The target is an RsaL-like HTH domain-containing protein from Betaproteobacteria.

Target sequence: MGQAQQITQQDALAPDVLRTFRKKQRESQSRFWSRFGVTQSRGSRFEMGTEMPPTVAILIKLYFAGVITDRDLGGIHWQVIQGD

Starting nanobody sequence: EVQLVESGGGLVQPGGSLTLSCAASGFTFITYIMAWYRQAPGKKRELVAGISLVRITTYMDSVKGRFTISRDNAKNSVYLQMNSLRAEDTAVYYCARMEPGTAVREENFDSWGQGTLVTVSS

In silico complex, binder last:
């Protein structure tokens, strides 16, 4: 059943948690960040401390809370979201 | 080796308080979802509270407002503050870990402590 937790900007992810998790999983920045619709270059900047847009931050927090899964994210087509 | 060691259980009267602790070792603690489960005699084990890598918390409905989960990443420890205890809270309480990427469900926790007994009795 659904979670009652409210995600706020005050709970924004620390860059060291992101890097530590990605490196533990032995994932490239491209592979890790693409699950959230984020390019390698933007992901690299987030790992260096650039503030994430709220939508990206919320998505990652839901992922780290176990609310959304790799299967959920793997079923979404991100081409519609990004226009470079 | 991965170890999760619970402590702080005991006998308490209804309305009382206890703090449970879980000392973790042998893994990269900051990258894991941590949770407390409990199992009363003759009942299935149930999720009490969980806390994510970024301290987002969740609680079962019957403990909201009474229990607080927290983590101290410097001490590799998870805590469960239990207030306003009731007889129905009597159970063995287990600390457990899981990686993000799958749903928070009992079968996805890959390591468990041995448990600490909490008894709420007058």
């Amino acid at each position: 059943m659904g979670q009652a937790q409210q995600i706020t900007q005050q709970d924004a992810l620390a860059p060291d948690v992101l890097r530590t998790f990605r490196k533990k999983q032995r994932e490239s920045q491209s592979r890790f960040w693409s699950r959230f619709g984020v390019t390698q270059s933007r992901g690299s900047r987030f790992e260096m401390g650039t503030e994430m847009p709220p939508t990206v931050a919320i998505l990652i927090k839901l992922y780290f809370a176990g609310v959304i899964t790799d299967r959920d994210l793997g079923g979404i087509h991100w081409q519609v979201i990004q226009g470079d | 080796e991965v170890q999760l060691v619970e402590s702080g259980g005991g006998l308490v009267q209804p309305g009382g308080s206890l703090t449970l602790s879980c000392a973790a070792s042998g893994f990269t603690f900051i990258t894991y979802i941590m949770a407390w489960y409990r199992q009363a005699p003759g009942k299935k084990r149930e999720l009490v509270a969980g806390i994510s890598l970024v301290r987002i918390t969740t609680y079962m409905d019957s403990v909201k407002g009474r229990f607080t989960i927290s983590r101290d990443n410097a001490k590799n420890s998870v805590y469960l503050q239990m207030n306003s205890l009731r007889a129905e809270d009597t159970a063995v309480y287990y600390c457990a870990r899981m990686e993000p990427g799958t749903a928070v469900r009992e079968e996805n926790f890959d390591s468990w402590g041995q448990g600490t007994l909490v008894t709420v009795s007058s």

Every structure and outcome here comes from computational predictions of the interface, with no experiment behind it.

What does T31->K + V104->H, in CDR1 and CDR3, do to the starting nanobody? The pair is predicted to be deleterious and is dropped. Binder T31 lies against target T20, F21 and K24 and hydrogen-bonds to that lysine, while binder V104 rests on target G66. The mutant cannot be placed reliably. A lysine beside target K24 may be repelled, but either mutation could be responsible.

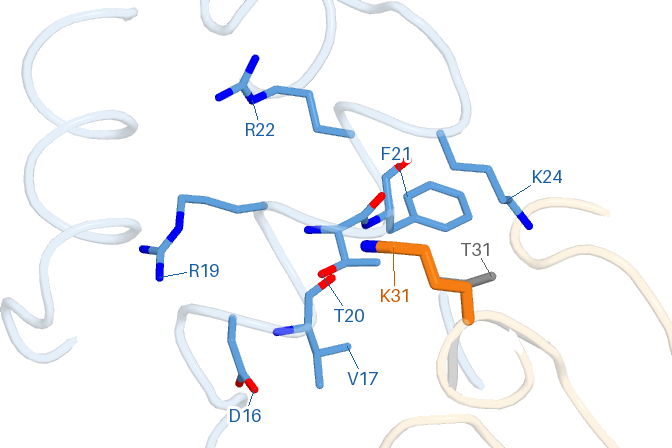
T31->K, overlaid on the earlier pose near target T20, F21 and K24, with the old side chain gray, the new one orange and target residues blue. In every panel, a dashed line is a polar contact in that particular model; only those that persist from model to model count as bonds in the text.

How does E99->T + G101->K, both in CDR3, fare? The prediction is deleterious, so the starting sequence remains the working design. Binder E99 forms a salt bridge with target K24 and a hydrogen bond with target Q25, and binder G101 bonds backbone to backbone with target D70. No dependable pose emerges for the mutant. Losing the acid, the flexible glycine or both could unsettle the loop.

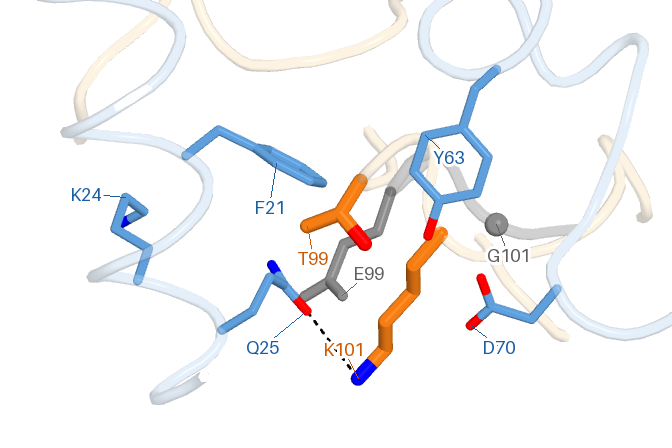
E99->T + G101->K beside target K24, Q25 and D70.

What follows from I30->S + N108->G, in CDR1 and CDR3? This mutant is predicted to be deleterious and is set aside. Binder I30 leans on target T20, whereas binder N108 has no consistent partner, and the mutant's placement is uncertain. Serine offers less nonpolar surface and glycine may loosen CDR3, but the two effects cannot be separated.

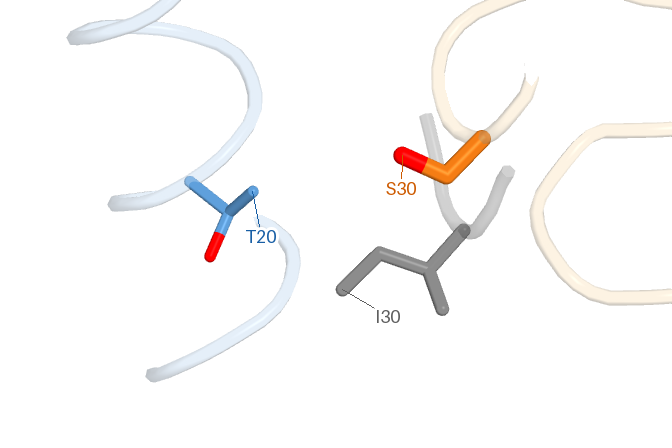
I30->S beside target T20.

What is the effect of I56->L in CDR2? It is predicted to be neutral, and isoleucine stays. The isoleucine sits against target K61, while leucine meets target A65, one helical turn along. These equally sized hydrophobic side chains seem to trade one contact for a comparable one.

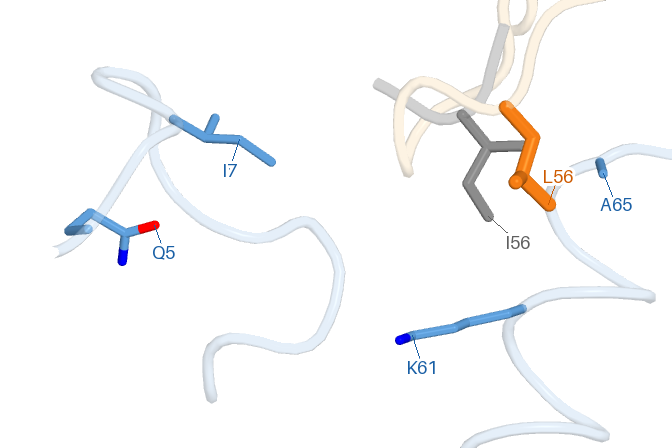
I56->L near target K61 and A65.

How does I33->Y, in CDR1, compare with the working design? The mutation is predicted to be beneficial and is carried forward. Isoleucine contacts target F64 and A65, and tyrosine keeps only A65. Nearby, binder S52 moves from target A65 to F64, and binder L53 gains target F21. Binder E99 loses its hydrogen bond to target Q25, and binder P100 loses target Y63. The benefit may therefore be indirect, with the larger ring settling CDR2 against the target's phenylalanines.

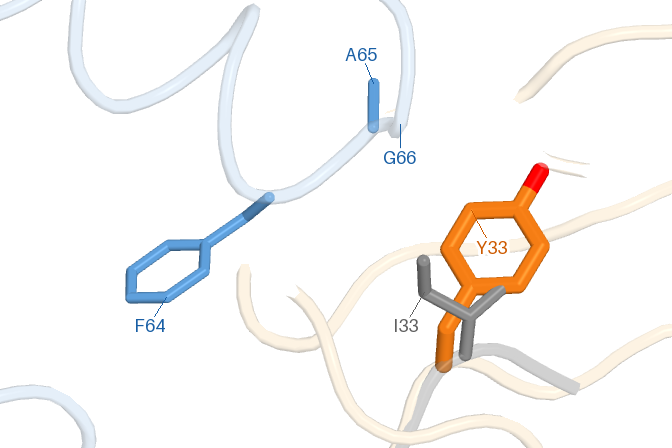
I33->Y beside target F64, A65 and G66.

What happens with R55->N in CDR2? The predicted effect is neutral, and the working design keeps arginine. That side chain only grazes target Q10, and asparagine finds no lasting partner, as might be expected at the rim of an interface. The salt bridge between binder E99 and target K24 shows up again in this mutant, with no net benefit.

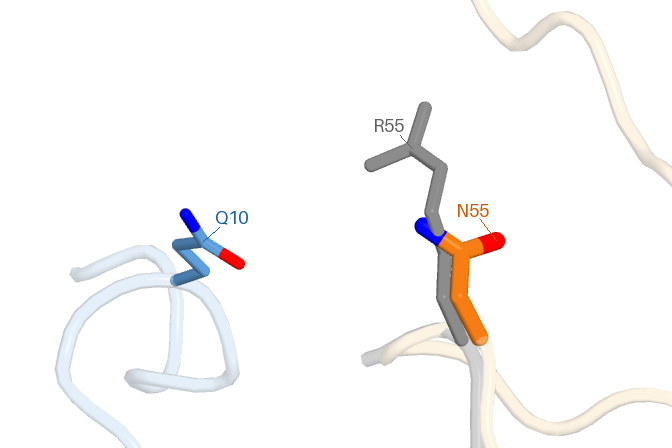
R55->N near target Q10.

What does L53->W do in the same loop? It is predicted to be strongly deleterious, so leucine remains. Binder L53 nestles among target V17, F21 and F64, a hydrophobic patch, and with tryptophan the complex has no trustworthy pose. Tryptophan is hydrophobic too, so the likely problem is fitting its broad, rigid rings into that space.

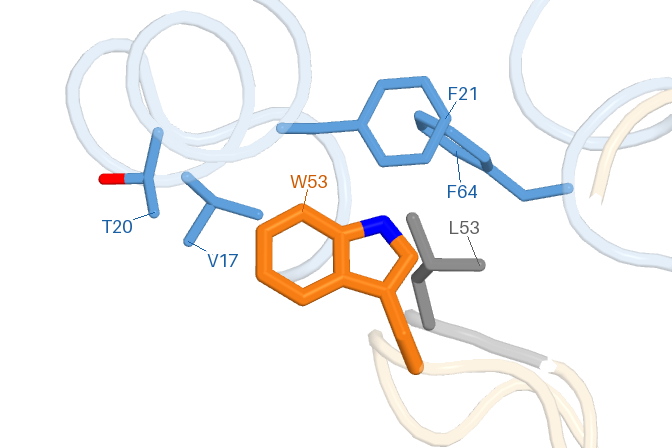
L53->W among target V17, T20, F21 and F64.

How does the design respond to T102->K in CDR3? This mutation is predicted to be neutral and is not kept. Threonine and lysine both merely brush target G66 and T69. The added length and charge can probably sit in solvent, leaving the interface much as it is.

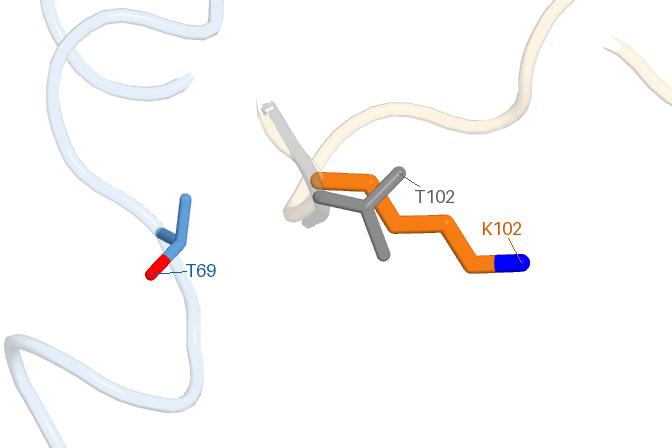
T102->K near target T69.

What comes of I30->M in CDR1? Methionine is predicted to be beneficial and joins the working design. Where isoleucine reaches only target T20, methionine lies along target D16, V17 and T20. Its longer, unbranched side chain can plausibly follow the face of the helix and bury more surface.

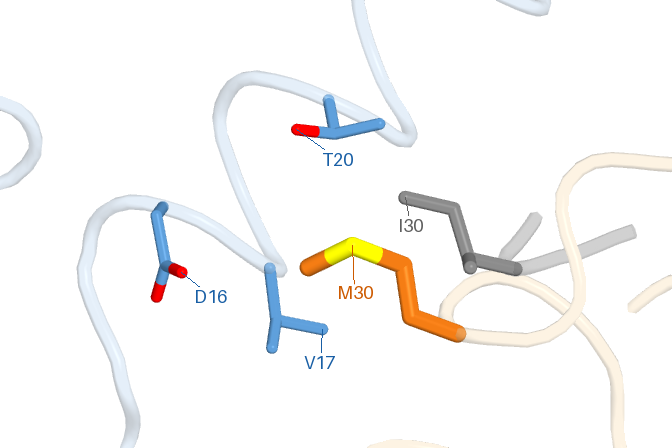
I30->M beside target D16, V17 and T20.

What is the result of I56->T + T102->Q, in CDR2 and CDR3? Together they are predicted to be strongly beneficial, and both are carried forward. Binder I56 at this stage contacts target K61 and A65, while threonine keeps only A65. At binder position 102, glutamine skims target G66 and T69 just as threonine does. The contacts do not explain so large a gain. A smaller, polar residue may suit the surroundings of target K61, but neither mutation is tested alone.

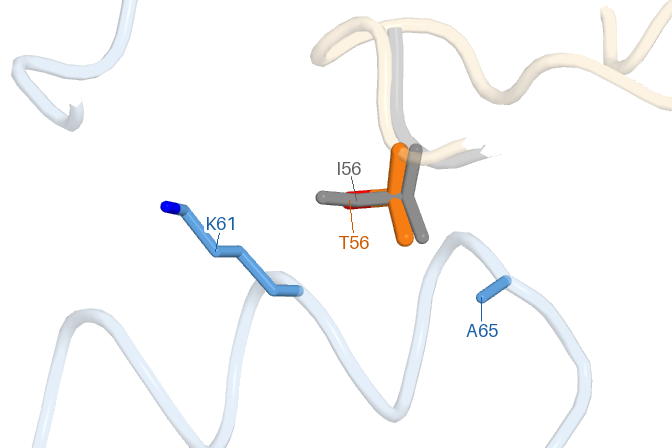
I56->T near target K61 and A65.

How does T31->D, in CDR1, turn out? The prediction is strongly deleterious, and threonine is retained. Aspartate still lies against target T20, F21 and K24, but the hydrogen bond to K24 disappears, and binder L53 loses target V17. An acid beside a lysine looks attractive, yet no salt bridge forms. The site probably charges a price for burying a carboxylate next to target F21, where threonine offers both a methyl and a hydroxyl.

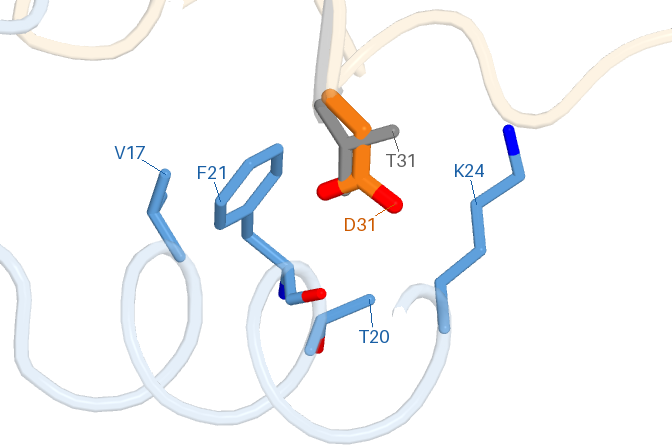
T31->D beside target V17, T20, F21 and K24.

What about G101->H in CDR3? Histidine is predicted to be strongly deleterious and is discarded. Its ring meets target F21 and Y63, but the glycine's backbone hydrogen bond to target D70 is gone. Glycine probably permits a close approach or a backbone shape that a large side chain prevents, and the new ring contacts do not compensate.

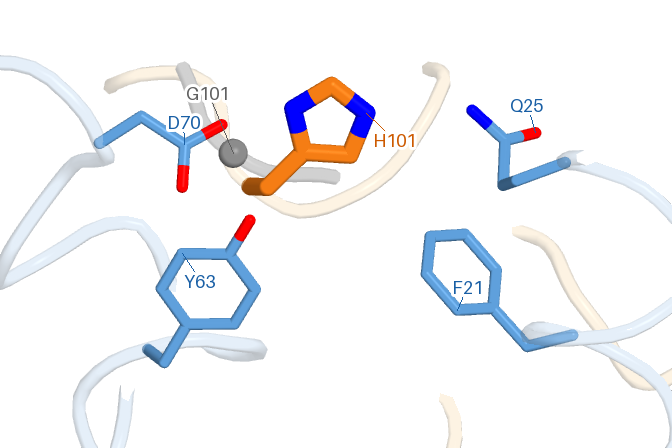
G101->H near target F21, Y63 and D70.

How does S52->G, in CDR2, affect the design? A strongly deleterious effect is predicted, so serine stays. Serine rests against target F64, which glycine hardly reaches. Binder R55 gains a contact and a salt bridge with target D11, without rescuing the mutant. Removing the side chain may both weaken the packing and make CDR2 too flexible.

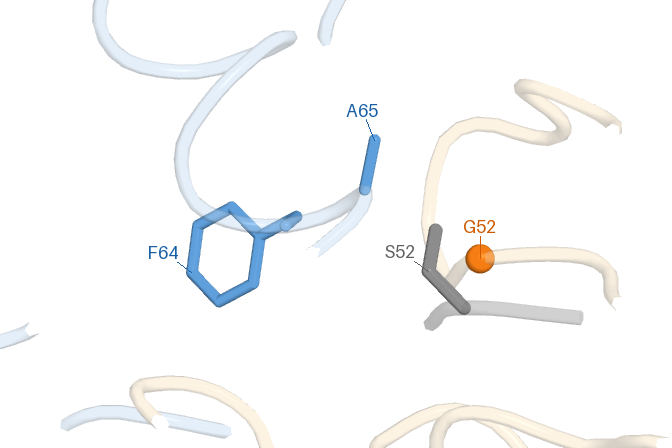
S52->G beside target F64 and A65.

What does M30->W + L53->Y, in CDR1 and CDR2, bring? The combination is predicted to be strongly deleterious and is not adopted. Binder position 30 keeps target T20 but exchanges target D16 and V17 for I7 and F21. Binder position 53 keeps target F21 and F64 but exchanges V17 for I7 and A12.

The whole nanobody shifts, bringing its T28, S52 and V54 against target K24, A65 and T8, respectively. Meanwhile, binder T31 loses target T20 and K24, hydrogen bond included. One or both bulky rings seem to push the binder out of its favored seat, so fresh contacts need not mean a better fit.

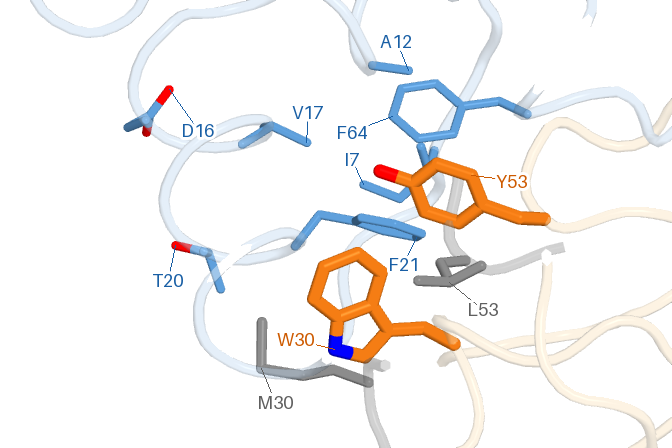
M30->W + L53->Y among target I7, A12, V17, T20, F21 and F64.

Where does Y33->N + S52->P, in CDR1 and CDR2, lead? This mutant is predicted to be strongly deleterious, leaving the working design unchanged. Binder Y33 and S52 cover the adjacent target residues A65 and F64, and their replacements yield no reliable complex. Asparagine gives up the aromatic surface and proline constrains the backbone, either of which could disturb this patch.

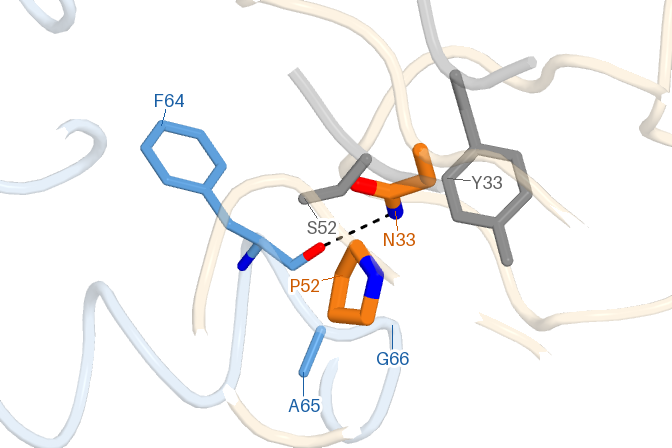
Y33->N + S52->P near target F64, A65 and G66.

How does R55->L, in CDR2, perform? It is predicted to be neutral and is left out. In the working design arginine has no persistent target contact, while leucine settles against target Q10. With asparagine also neutral here, this position appears to contribute little.

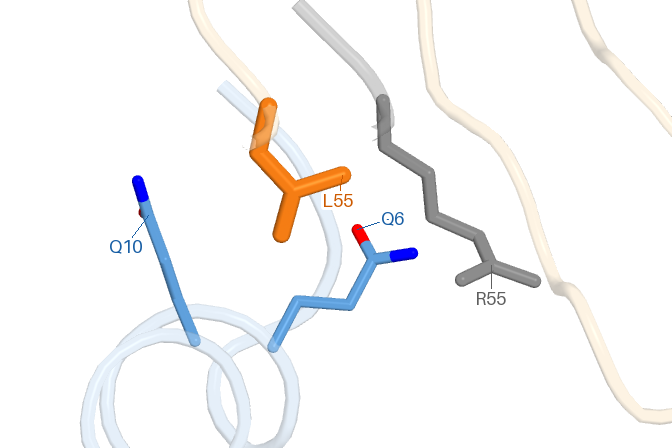
R55->L near target Q6 and Q10.

What is the outcome of T56->I + Q102->N, in CDR2 and CDR3? The pair is predicted to be strongly deleterious, so binder T56 and Q102 stay. Isoleucine contacts target K61 in place of A65, and binder V54 loses its own contact with that lysine. Asparagine, like glutamine, only grazes target G66 and T69. Isoleucine may compete with binder V54 for target K61, though the accompanying mutation prevents a firm assignment.

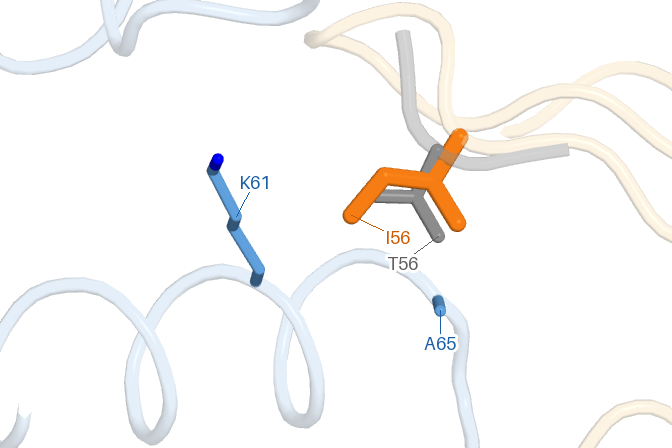
T56->I near target K61 and A65.

What happens with T28->N + A103->V, in CDR1 and CDR3? The predicted effect is deleterious, and neither mutation is kept. Binder T28 lightly touches target T20 and K24, and asparagine retains only the touch on T20. At binder position 103, alanine and valine both skim target G66 and T69. These small differences leave the result unexplained.

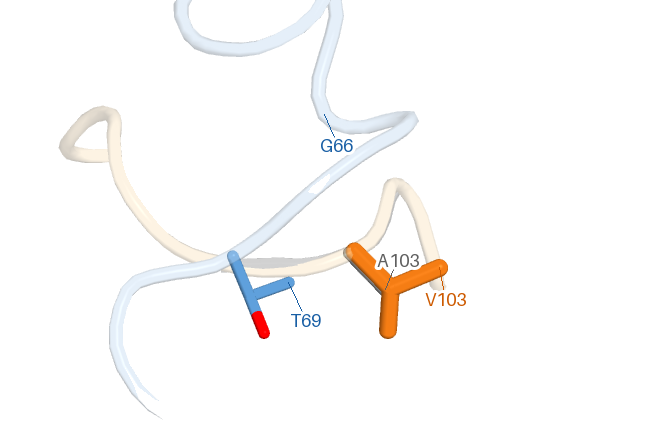
A103->V near target G66 and T69.

The best design overall carries I30->M + I33->Y + I56->T + T102->Q. Relative to the start, this set is predicted to be strongly beneficial, and the interface is modelled with confidence.

Final nanobody sequence: EVQLVESGGGLVQPGGSLTLSCAASGFTFMTYYMAWYRQAPGKKRELVAGISLVRTTTYMDSVKGRFTISRDNAKNSVYLQMNSLRAEDTAVYYCARMEPGQAVREENFDSWGQGTLVTVSS

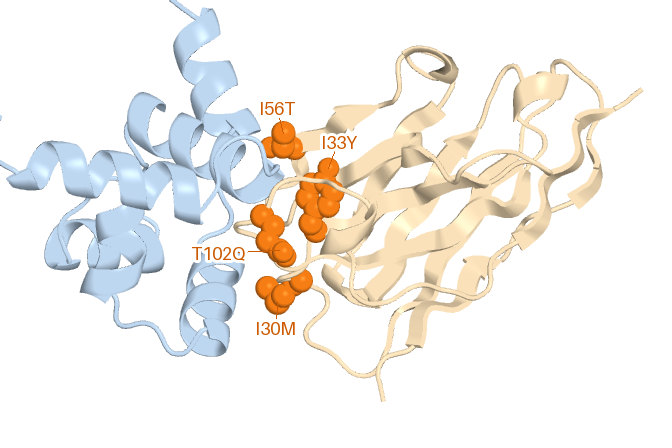
The final complex, with the target pale blue, the binder pale orange and the side chains that differ from the start as orange spheres.

For this target, the predictions favor a binder that covers the hydrophobic patch of target V17, F21 and F64 with moderately sized nonpolar side chains. Binder L53 reaches all three, supported by binder V54 on target L13, K61 and F64 and by binder P100 on target F21 and F64. Around that core, they favor a flexible methionine at binder position 30, tyrosine at 33 and serine at 52. Threonine at binder position 56 and glutamine at 102 are favored as a pair.

Two hydrogen bonds appear worth preserving: binder T31 to target K24, and the backbone of binder G101 to target D70. Binder position 55, by contrast, tolerates charged, polar and nonpolar residues. On the binder, the predictions disfavor tryptophan at 53, large aromatics at 30 and 53 together, a charge at 31, glycine at 52 and a bulky side chain at 101, even where such a mutation creates new contacts.